The target was ketosteroid isomerase from Cyanobacteriota.

Target sequence: MPEASVQTLRVAEVAFQAFTQGLASGEWSPFLDQLSDDFTFWFPAGSFKGLNHGKEKAKAFFELASSLFPEGLTLTILQVVSNSTTVVFEVRSSGLMAGHPYENQAAIAFDVRDNKICAYREYLGVVFQLGQ

Starting nanobody (each chain numbered sequentially): QLQLQESGPGLVKPSETLSLTCTVSGGPLLRRYYLRSWIRQPPGKGLEWIGHIYYRRKPNYNPSLKNRVTISVDTSKNQFSLKLSSVTAADTAVYYCARFRLLQFYYDSRGQGTLVTVSS

Computed backbone of the complex, before any changes:
Amino acid sequence: MPEASVQTLRVAEVAFQAFTQGLASGEWSPFLDQLSDDFTFWFPAGSFKGLNHGKEKAKAFFELASSLFPEGLTLTILQVVSNSTTVVFEVRSSGLMAGHPYENQAAIAFDVRDNKICAYREYLGVVFQLGQ
Amino acid sequence: QLQLQESGPGLVKPSETLSLTCTVSGGPLLRRYYLRSWIRQPPGKGLEWIGHIYYRRKPNYNPSLKNRVTISVDTSKNQFSLKLSSVTAADTAVYYCARFRLLQFYYDSRGQGTLVTVSS
Repeated sequence: MPEASVQTLRVAEVAFQAFTQGLASGEWSPFLDQLSDDFTFWFPAGSFKGLNHGKEKAKAFFELASSLFPEGLTLTILQVVSNSTTVVFEVRSSGLMAGHPYENQAAIAFDVRDNKICAYREYLGVVFQLGQ
Repeated sequence: QLQLQESGPGLVKPSETLSLTCTVSGGPLLRRYYLRSWIRQPPGKGLEWIGHIYYRRKPNYNPSLKNRVTISVDTSKNQFSLKLSSVTAADTAVYYCARFRLLQFYYDSRGQGTLVTVSS
């Protein structure tokens, strides 16, 4: 059974709550404040495909993401899996992407170091119902 | 062939309104599954999304700017515009108009950009 320290899980859960509020409101400062200065994020597609470095690029990415859901994107946690340094949130997402129904699933991984999130990785499910 | 061109004053005084226009040629201004966006890059910083319009819907704005931003369209001229009120030195940036492909999560065209300096 993978184990995380109580502190690793606490840091990740606080950050994940701020992340869900960013998706709901477009206000990203609470989440960005949880990130290390050397933060990286990985995303599978689009203008931010691949590995991205730094909080300035992170701000641009997260603001773009929430801008596509002006009424918010709701995440439902399906499962949380962790080890001593990493917490993975498996989620279902739903909302209106620029007015079009949107549903997806994802695994969102946070790496924790020194009470900050130092890495974010998002693995999207593919759902052929996305306005095709 | 789609082209986007920013135009407007390159110098704006503090407390005044920054005003830019994007002229679109080679395709329609409003089209489903495309967003018309304004983005900017302050010196030495990353890109910041200002706002966008999707088709015939109300504009959406970055919450940090929303009290100062207006984006509008003029379909007869195939143009969309940005007004940013009460500017300060922090609004100095290269401003871009862009088209975003919604389903691909991708900016597929962008103007050359125009530097706007806020200075006395």

The structures and binding effects described here may be plausible, but they were computed, not measured.

## Variant 1

With R57K in CDR2 and Y106T and Y107I in CDR3, the nanobody ranked far lower than the starting design, which remained the running best. Binder Y106 had rested against target G46, Y107 had hydrogen-bonded through its backbone to target S47, and R57 had only grazed the target. The variant could not be placed reliably. Disturbed CDR3 contacts were a possible cause, but no replacement was tested alone.

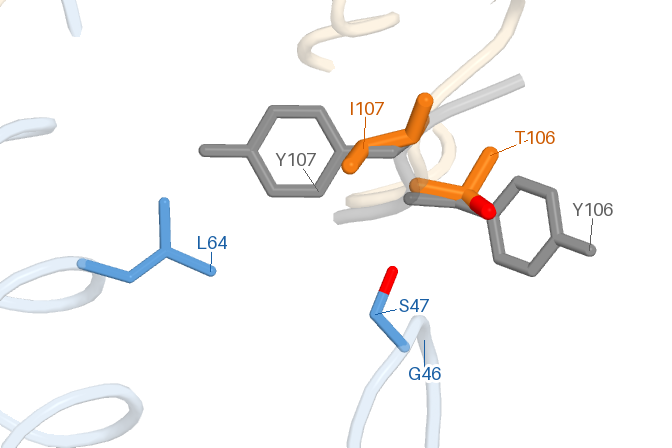
Y107I and Y106T laid onto the earlier pose near target G46, S47 and L64, with old side chains gray, new ones orange and target residues blue. Dashes in these pictures mark polar contacts in a single prediction; the text goes by what most predictions agree on, which may be fewer bonds.

## Variant 2

P28S, Y54F and Y107F gave a large predicted loss and were dropped. Binder Y54 had touched target A98 and hydrogen-bonded to target H100, while P28 in CDR1 had made no lasting contact. The replacements removed two hydroxyls and a backbone-stiffening proline, but without a dependable model of the complex, the cause stayed open.

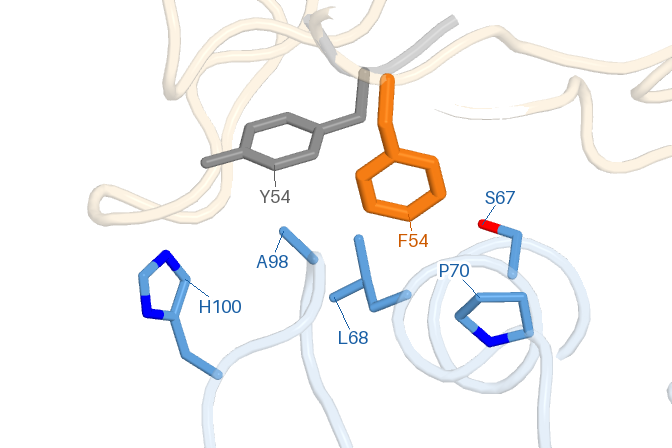
Y54F with target S67, L68, P70, A98 and H100.

## Variant 3

The combination of Y54F, P59T and Y106E was predicted to bind better and became the running best. Binder F54 kept target A98 but let go of H100, E106 reached target S47 as well as G46, and position 59 stayed out of contact. Elsewhere, binder R32 settled against target H100, and binder N60 gained a hydrogen bond to the backbone of target S67. These additions may have outweighed the lost bond, though no single replacement could be credited.

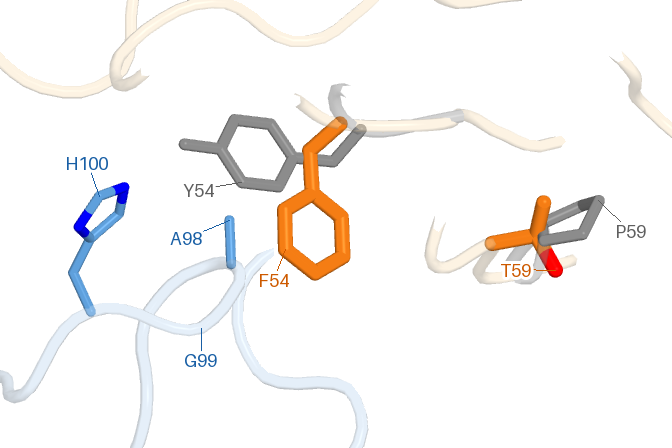
Y54F and P59T with target A98, G99 and H100.

## Variant 4

R56N and R101D underperformed the running best in silico and were not kept. Neither binder arginine had held a stable contact. N56 now brushed target A98 and D101 made no contact, while binder L102 lost target A98 and binder F54 gained target L68. The contacts did not explain the result, although the charge reversal might have shifted CDR3.

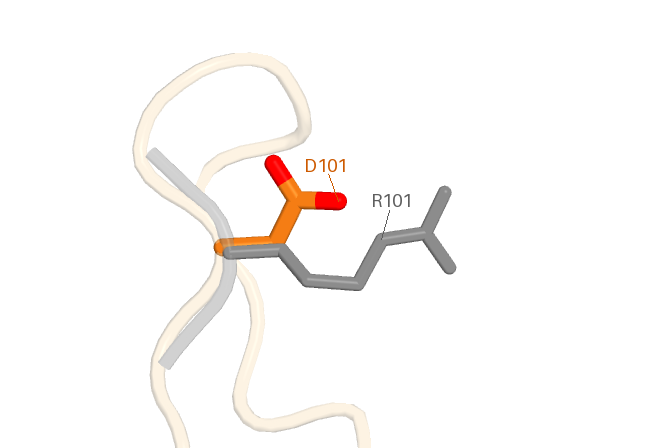
R101D, with no target residue close enough to draw.

## Variant 5

R32E with K58I left the modelled interaction about the same, so the running best stood. Binder E32 lay against target H100 as the arginine had, while I58 gave up a salt bridge to target E71. Neither positive charge appeared essential, unless the two effects cancelled.

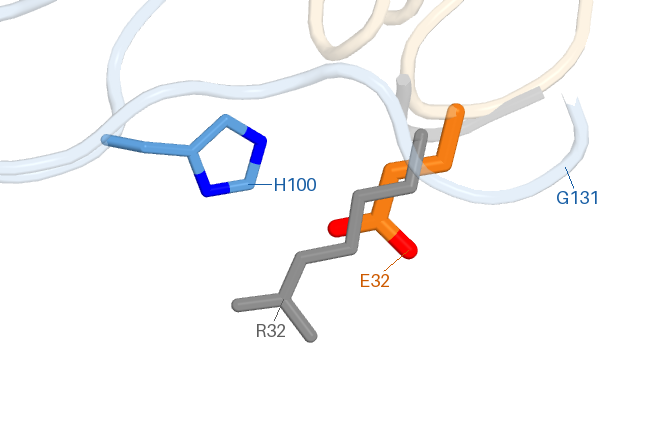
R32E with target H100 and G131.

## Variant 6

The CDR3 replacements L102I and L103Y ranked lower and were set aside. Binder L102 had touched target M97 and A98, whereas I102 kept only M97. Y103 merely skimmed target M97, H100 and F128, and binder R32 lost its side-chain contact with target H100. Isoleucine branches closer to the backbone than leucine and may have fitted this patch less well.

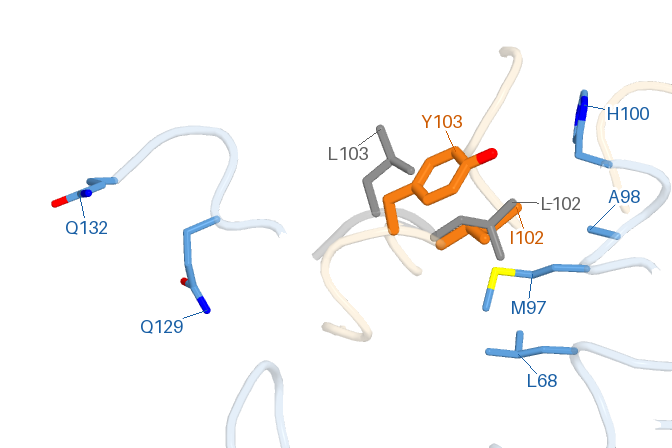
L102I and L103Y with target L68, M97, A98, H100, Q129 and Q132.

## Variant 7

Y107F alone produced a predicted gain and was carried forward. Like the tyrosine, binder F107 lay against target L64 and hydrogen-bonded through its backbone to target S47. Binder F105 added target A65, and binder H52 moved its hydrogen bond from the backbone of target S67 to the side chain. A ring without a hydroxyl may have suited the nonpolar L64 better. Both phenylalanines from variant 2 had now been accepted, casting suspicion on P28S or on that particular combination.

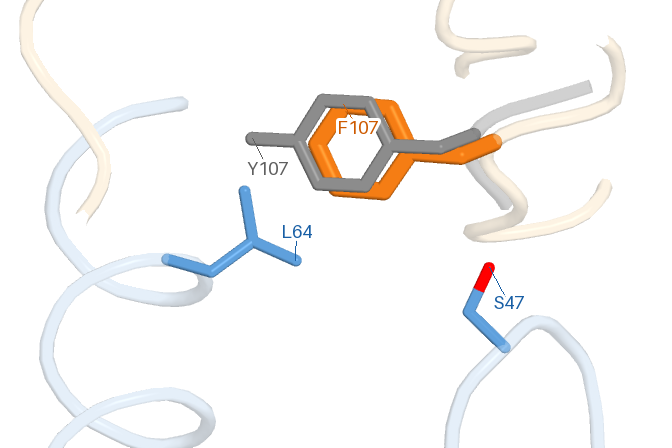
Y107F with target S47 and L64.

## Variant 8

The modelled interaction got stronger with L35A and Q104E, and both joined the running best. Binder A35 lost the leucine's faint contacts with target L68 and A98, while E104, like the glutamine, only grazed target A45 and G46. Elsewhere, binder W49 gained target L64 and binder L103 gained target F128, although binder E48 drew near the like-charged target E63. Any benefit seemed indirect, perhaps a small resettling of the interface.

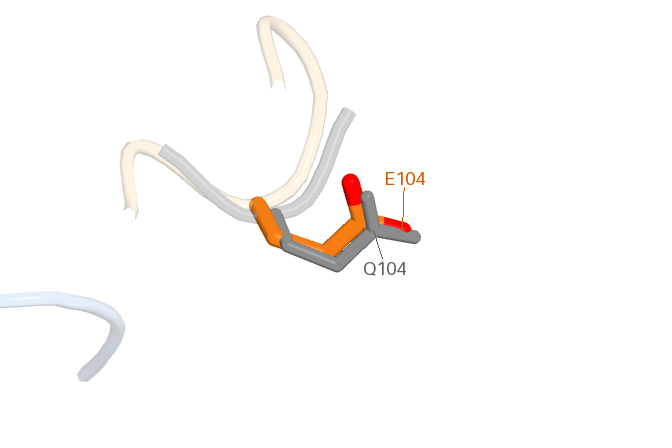
Q104E, with no target residue near enough to show.

## Variant 9

A variant carrying F54S and K58T in CDR2 was predicted to bind far worse and was discarded. Binder F54 had covered target A98, and K58 had paired with target E71. No trustworthy arrangement emerged for the variant. Since losing that salt bridge had been tolerated in variant 5, trading the ring for a small polar serine was the likelier cause.

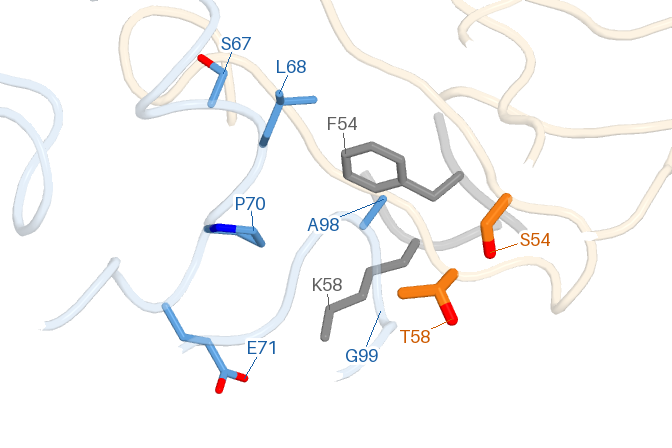
F54S and K58T with target S67, L68, P70, E71, A98 and G99.

## Variant 10

F100Y brought a predicted loss, so the phenylalanine stayed. Binder Y100 still met target L64 and L68, but binder F105 lost target F48 and F61. The added hydroxyl was probably awkward beside the leucines of the target helix and may have nudged F105 away from its aromatic partners.

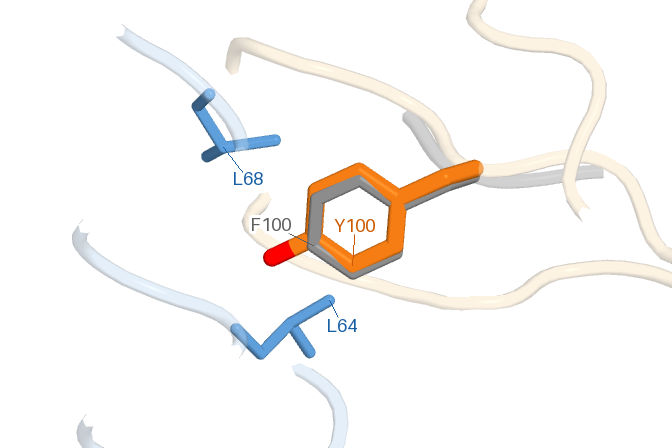
F100Y with target L64 and L68.

## Variant 11

R56N paired with L103Y outperformed the running best in silico and took its place. Binder L103 had touched target F128, whereas Y103 lay against target M97 and Y102, whose sulfur and ring are good partners for an aromatic side chain. N56 made only glancing contact with target A98 and G99. Both replacements had appeared in lower-ranked variants, which pointed toward R101D and L102I in those losses, though the background had since changed.

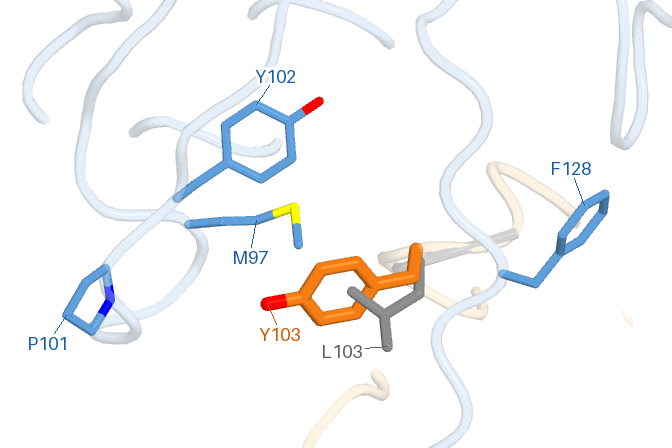
L103Y with target M97, P101, Y102 and F128.

## Variant 12

With E104D and E106R, the modelled interaction got far weaker, and neither was retained. Binder E104 had skimmed target A45 and G46, and E106 had leaned on target G46. The variant found no convincing placement. A shorter side chain and a reversed charge on either side of binder F105 might have unsettled that central residue.

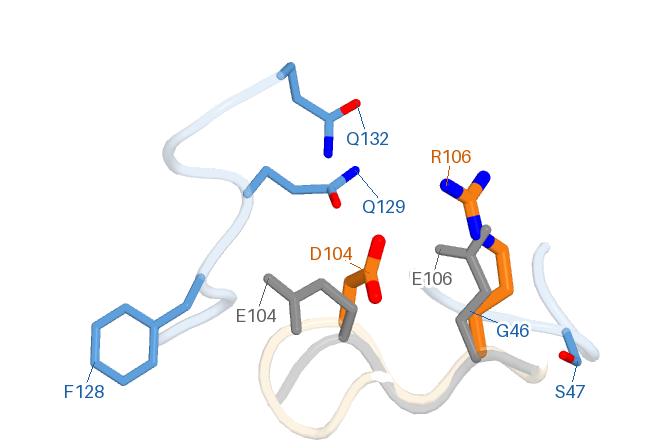
E104D and E106R with target G46, S47, F128, Q129 and Q132.

## Variant 13

R32F and N56F together ranked lower and were rejected. Binder F56 gained firmer contact with target G99, but F32 did not hold target H100 as R32 had, and neighboring binder Y33 lost H100 too. Releasing CDR1 from that histidine probably cost more than the new contact returned.

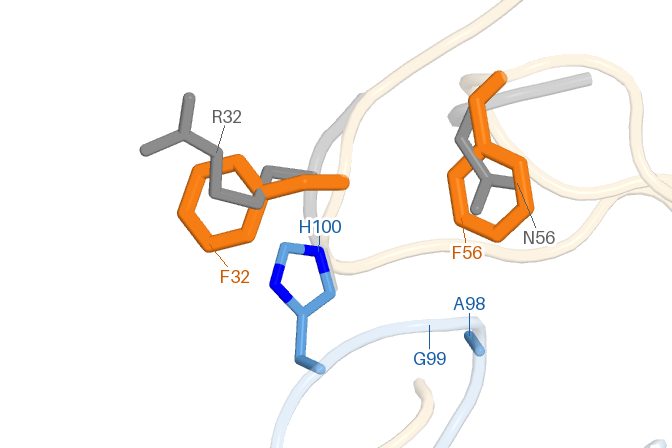
N56F and R32F with target A98, G99 and H100.

## Variant 14

H52N, N56F and F107H caused a large predicted loss, leaving the running best in place. Binder H52 had hydrogen-bonded to target S67, F107 had covered target L64, and N56 had been peripheral. The new complex was too uncertain to interpret. Shorter reach at 52 or a more polar ring at 107 could each have contributed.

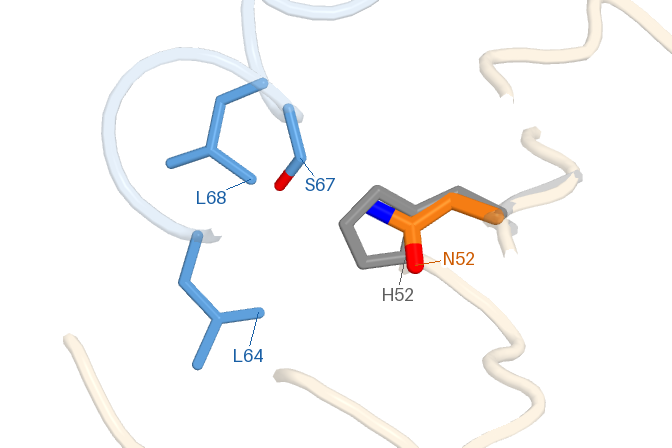
H52N laid onto the earlier pose, with target L64, S67 and L68.

## Variant 15

The reversion F54Y ranked about level with the running best and was not adopted. Binder Y54 kept the contacts with target P70 and A98 and added a hydrogen bond to the backbone of target S67. That bond may only have repaid the cost of taking the hydroxyl out of water, so the ring seemed to be what mattered.

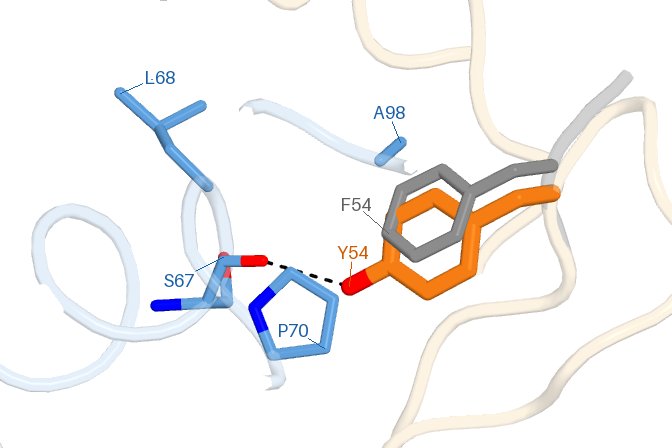
F54Y with target S67, L68, P70 and A98.

## Variant 16

The variant with N56W and F107L was predicted to bind worse and went no further. Binder W56 found no lasting contact despite its size. L107 kept the backbone hydrogen bond to target S47 but lost target L64, and binder Y33 slipped off target H100. Leucine may have lacked the ring's reach, though the tryptophan could also have been responsible.

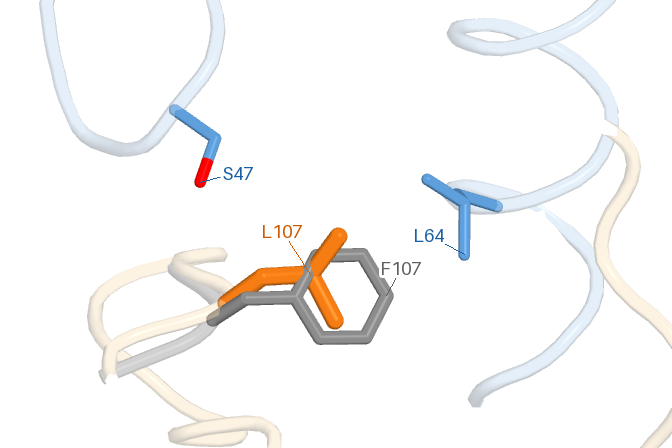
F107L with target S47 and L64.

## Variant 17

Tried alone, R32E made no appreciable difference to predicted binding, and arginine was kept. Both side chains rested against target H100, suggesting that this contact relied on a flexible carbon chain more than on the sign of its charge.

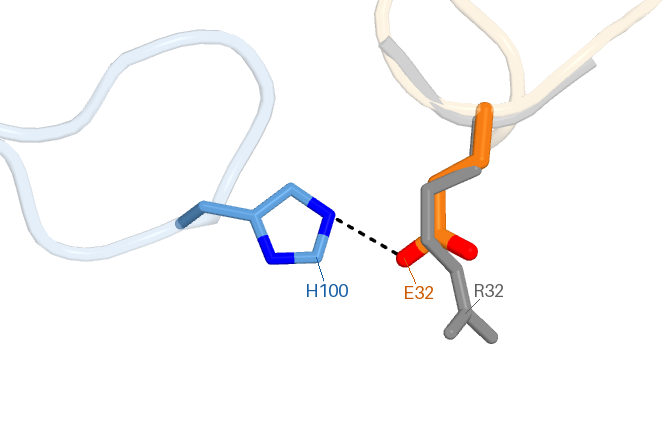
R32E with target H100.

## Variant 18

N60Q underperformed in silico and was not taken up. Binder Q60 touched target S67 and P70 but lacked the asparagine's hydrogen bond to the S67 backbone, and binder F54 lost target P70. The extra methylene probably pushed the amide out of bonding position.

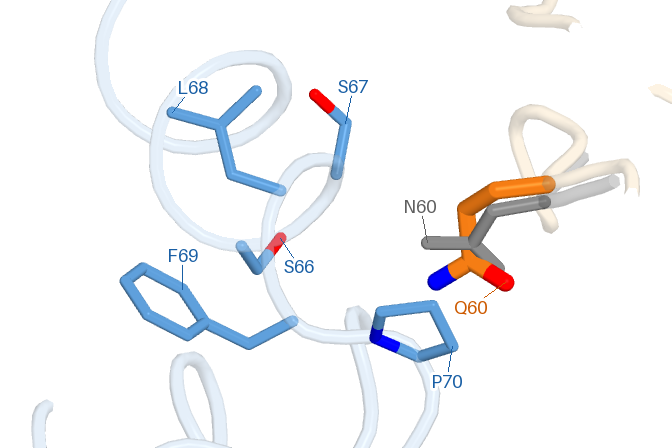
N60Q with target S66, S67, L68, F69 and P70.

## The final design and what the predictions favored

Variant 11 was the best overall and ranked far higher than the start. It carried L35A, Y54F, R56N, P59T, L103Y, Q104E, Y106E and Y107F.

Final sequence: QLQLQESGPGLVKPSETLSLTCTVSGGPLLRRYYARSWIRQPPGKGLEWIGHIFYNRKTNYNPSLKNRVTISVDTSKNQFSLKLSSVTAADTAVYYCARFRLYEFEFDSRGQGTLVTVSS

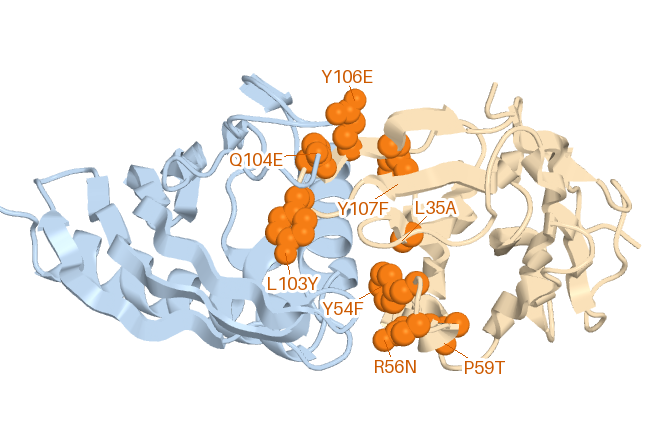
The whole final complex, with the target pale blue, the binder pale orange and side chains that differ from the start as orange spheres.

The predictions favored a hydrophobic, largely aromatic CDR3. Binder F105, never replaced, sat among target F43, F48, F61, L64, A65 and L68, and both it and F107 bonded through their backbones to target S47. Beside the target's helix leucines, phenylalanine ranked above tyrosine at binder positions 100 and 107. Near target M97, the favored pair was binder L102 and Y103, though neither was tested alone.

In CDR2, the models preferred an aromatic ring at 54, with or without a hydroxyl, against target P70 and A98, and asparagine at 60 to reach the backbone of target S67. Binder H52 also bonded to that serine, and framework W49 and N62 met the same helix. In CDR1, binder Y33 and a flexible residue of either charge at 32 held target H100.

The clearest things to avoid were a hydroxyl at binder 100 or 107 and a longer amide at 60. On weaker evidence from combined replacements, the predictions also disfavored losing the ring at 54, a ring at 32, bulky aromatics at 56, aliphatic residues or histidine at 107, and P28S, H52N, R101D, L102I or E104D with E106R.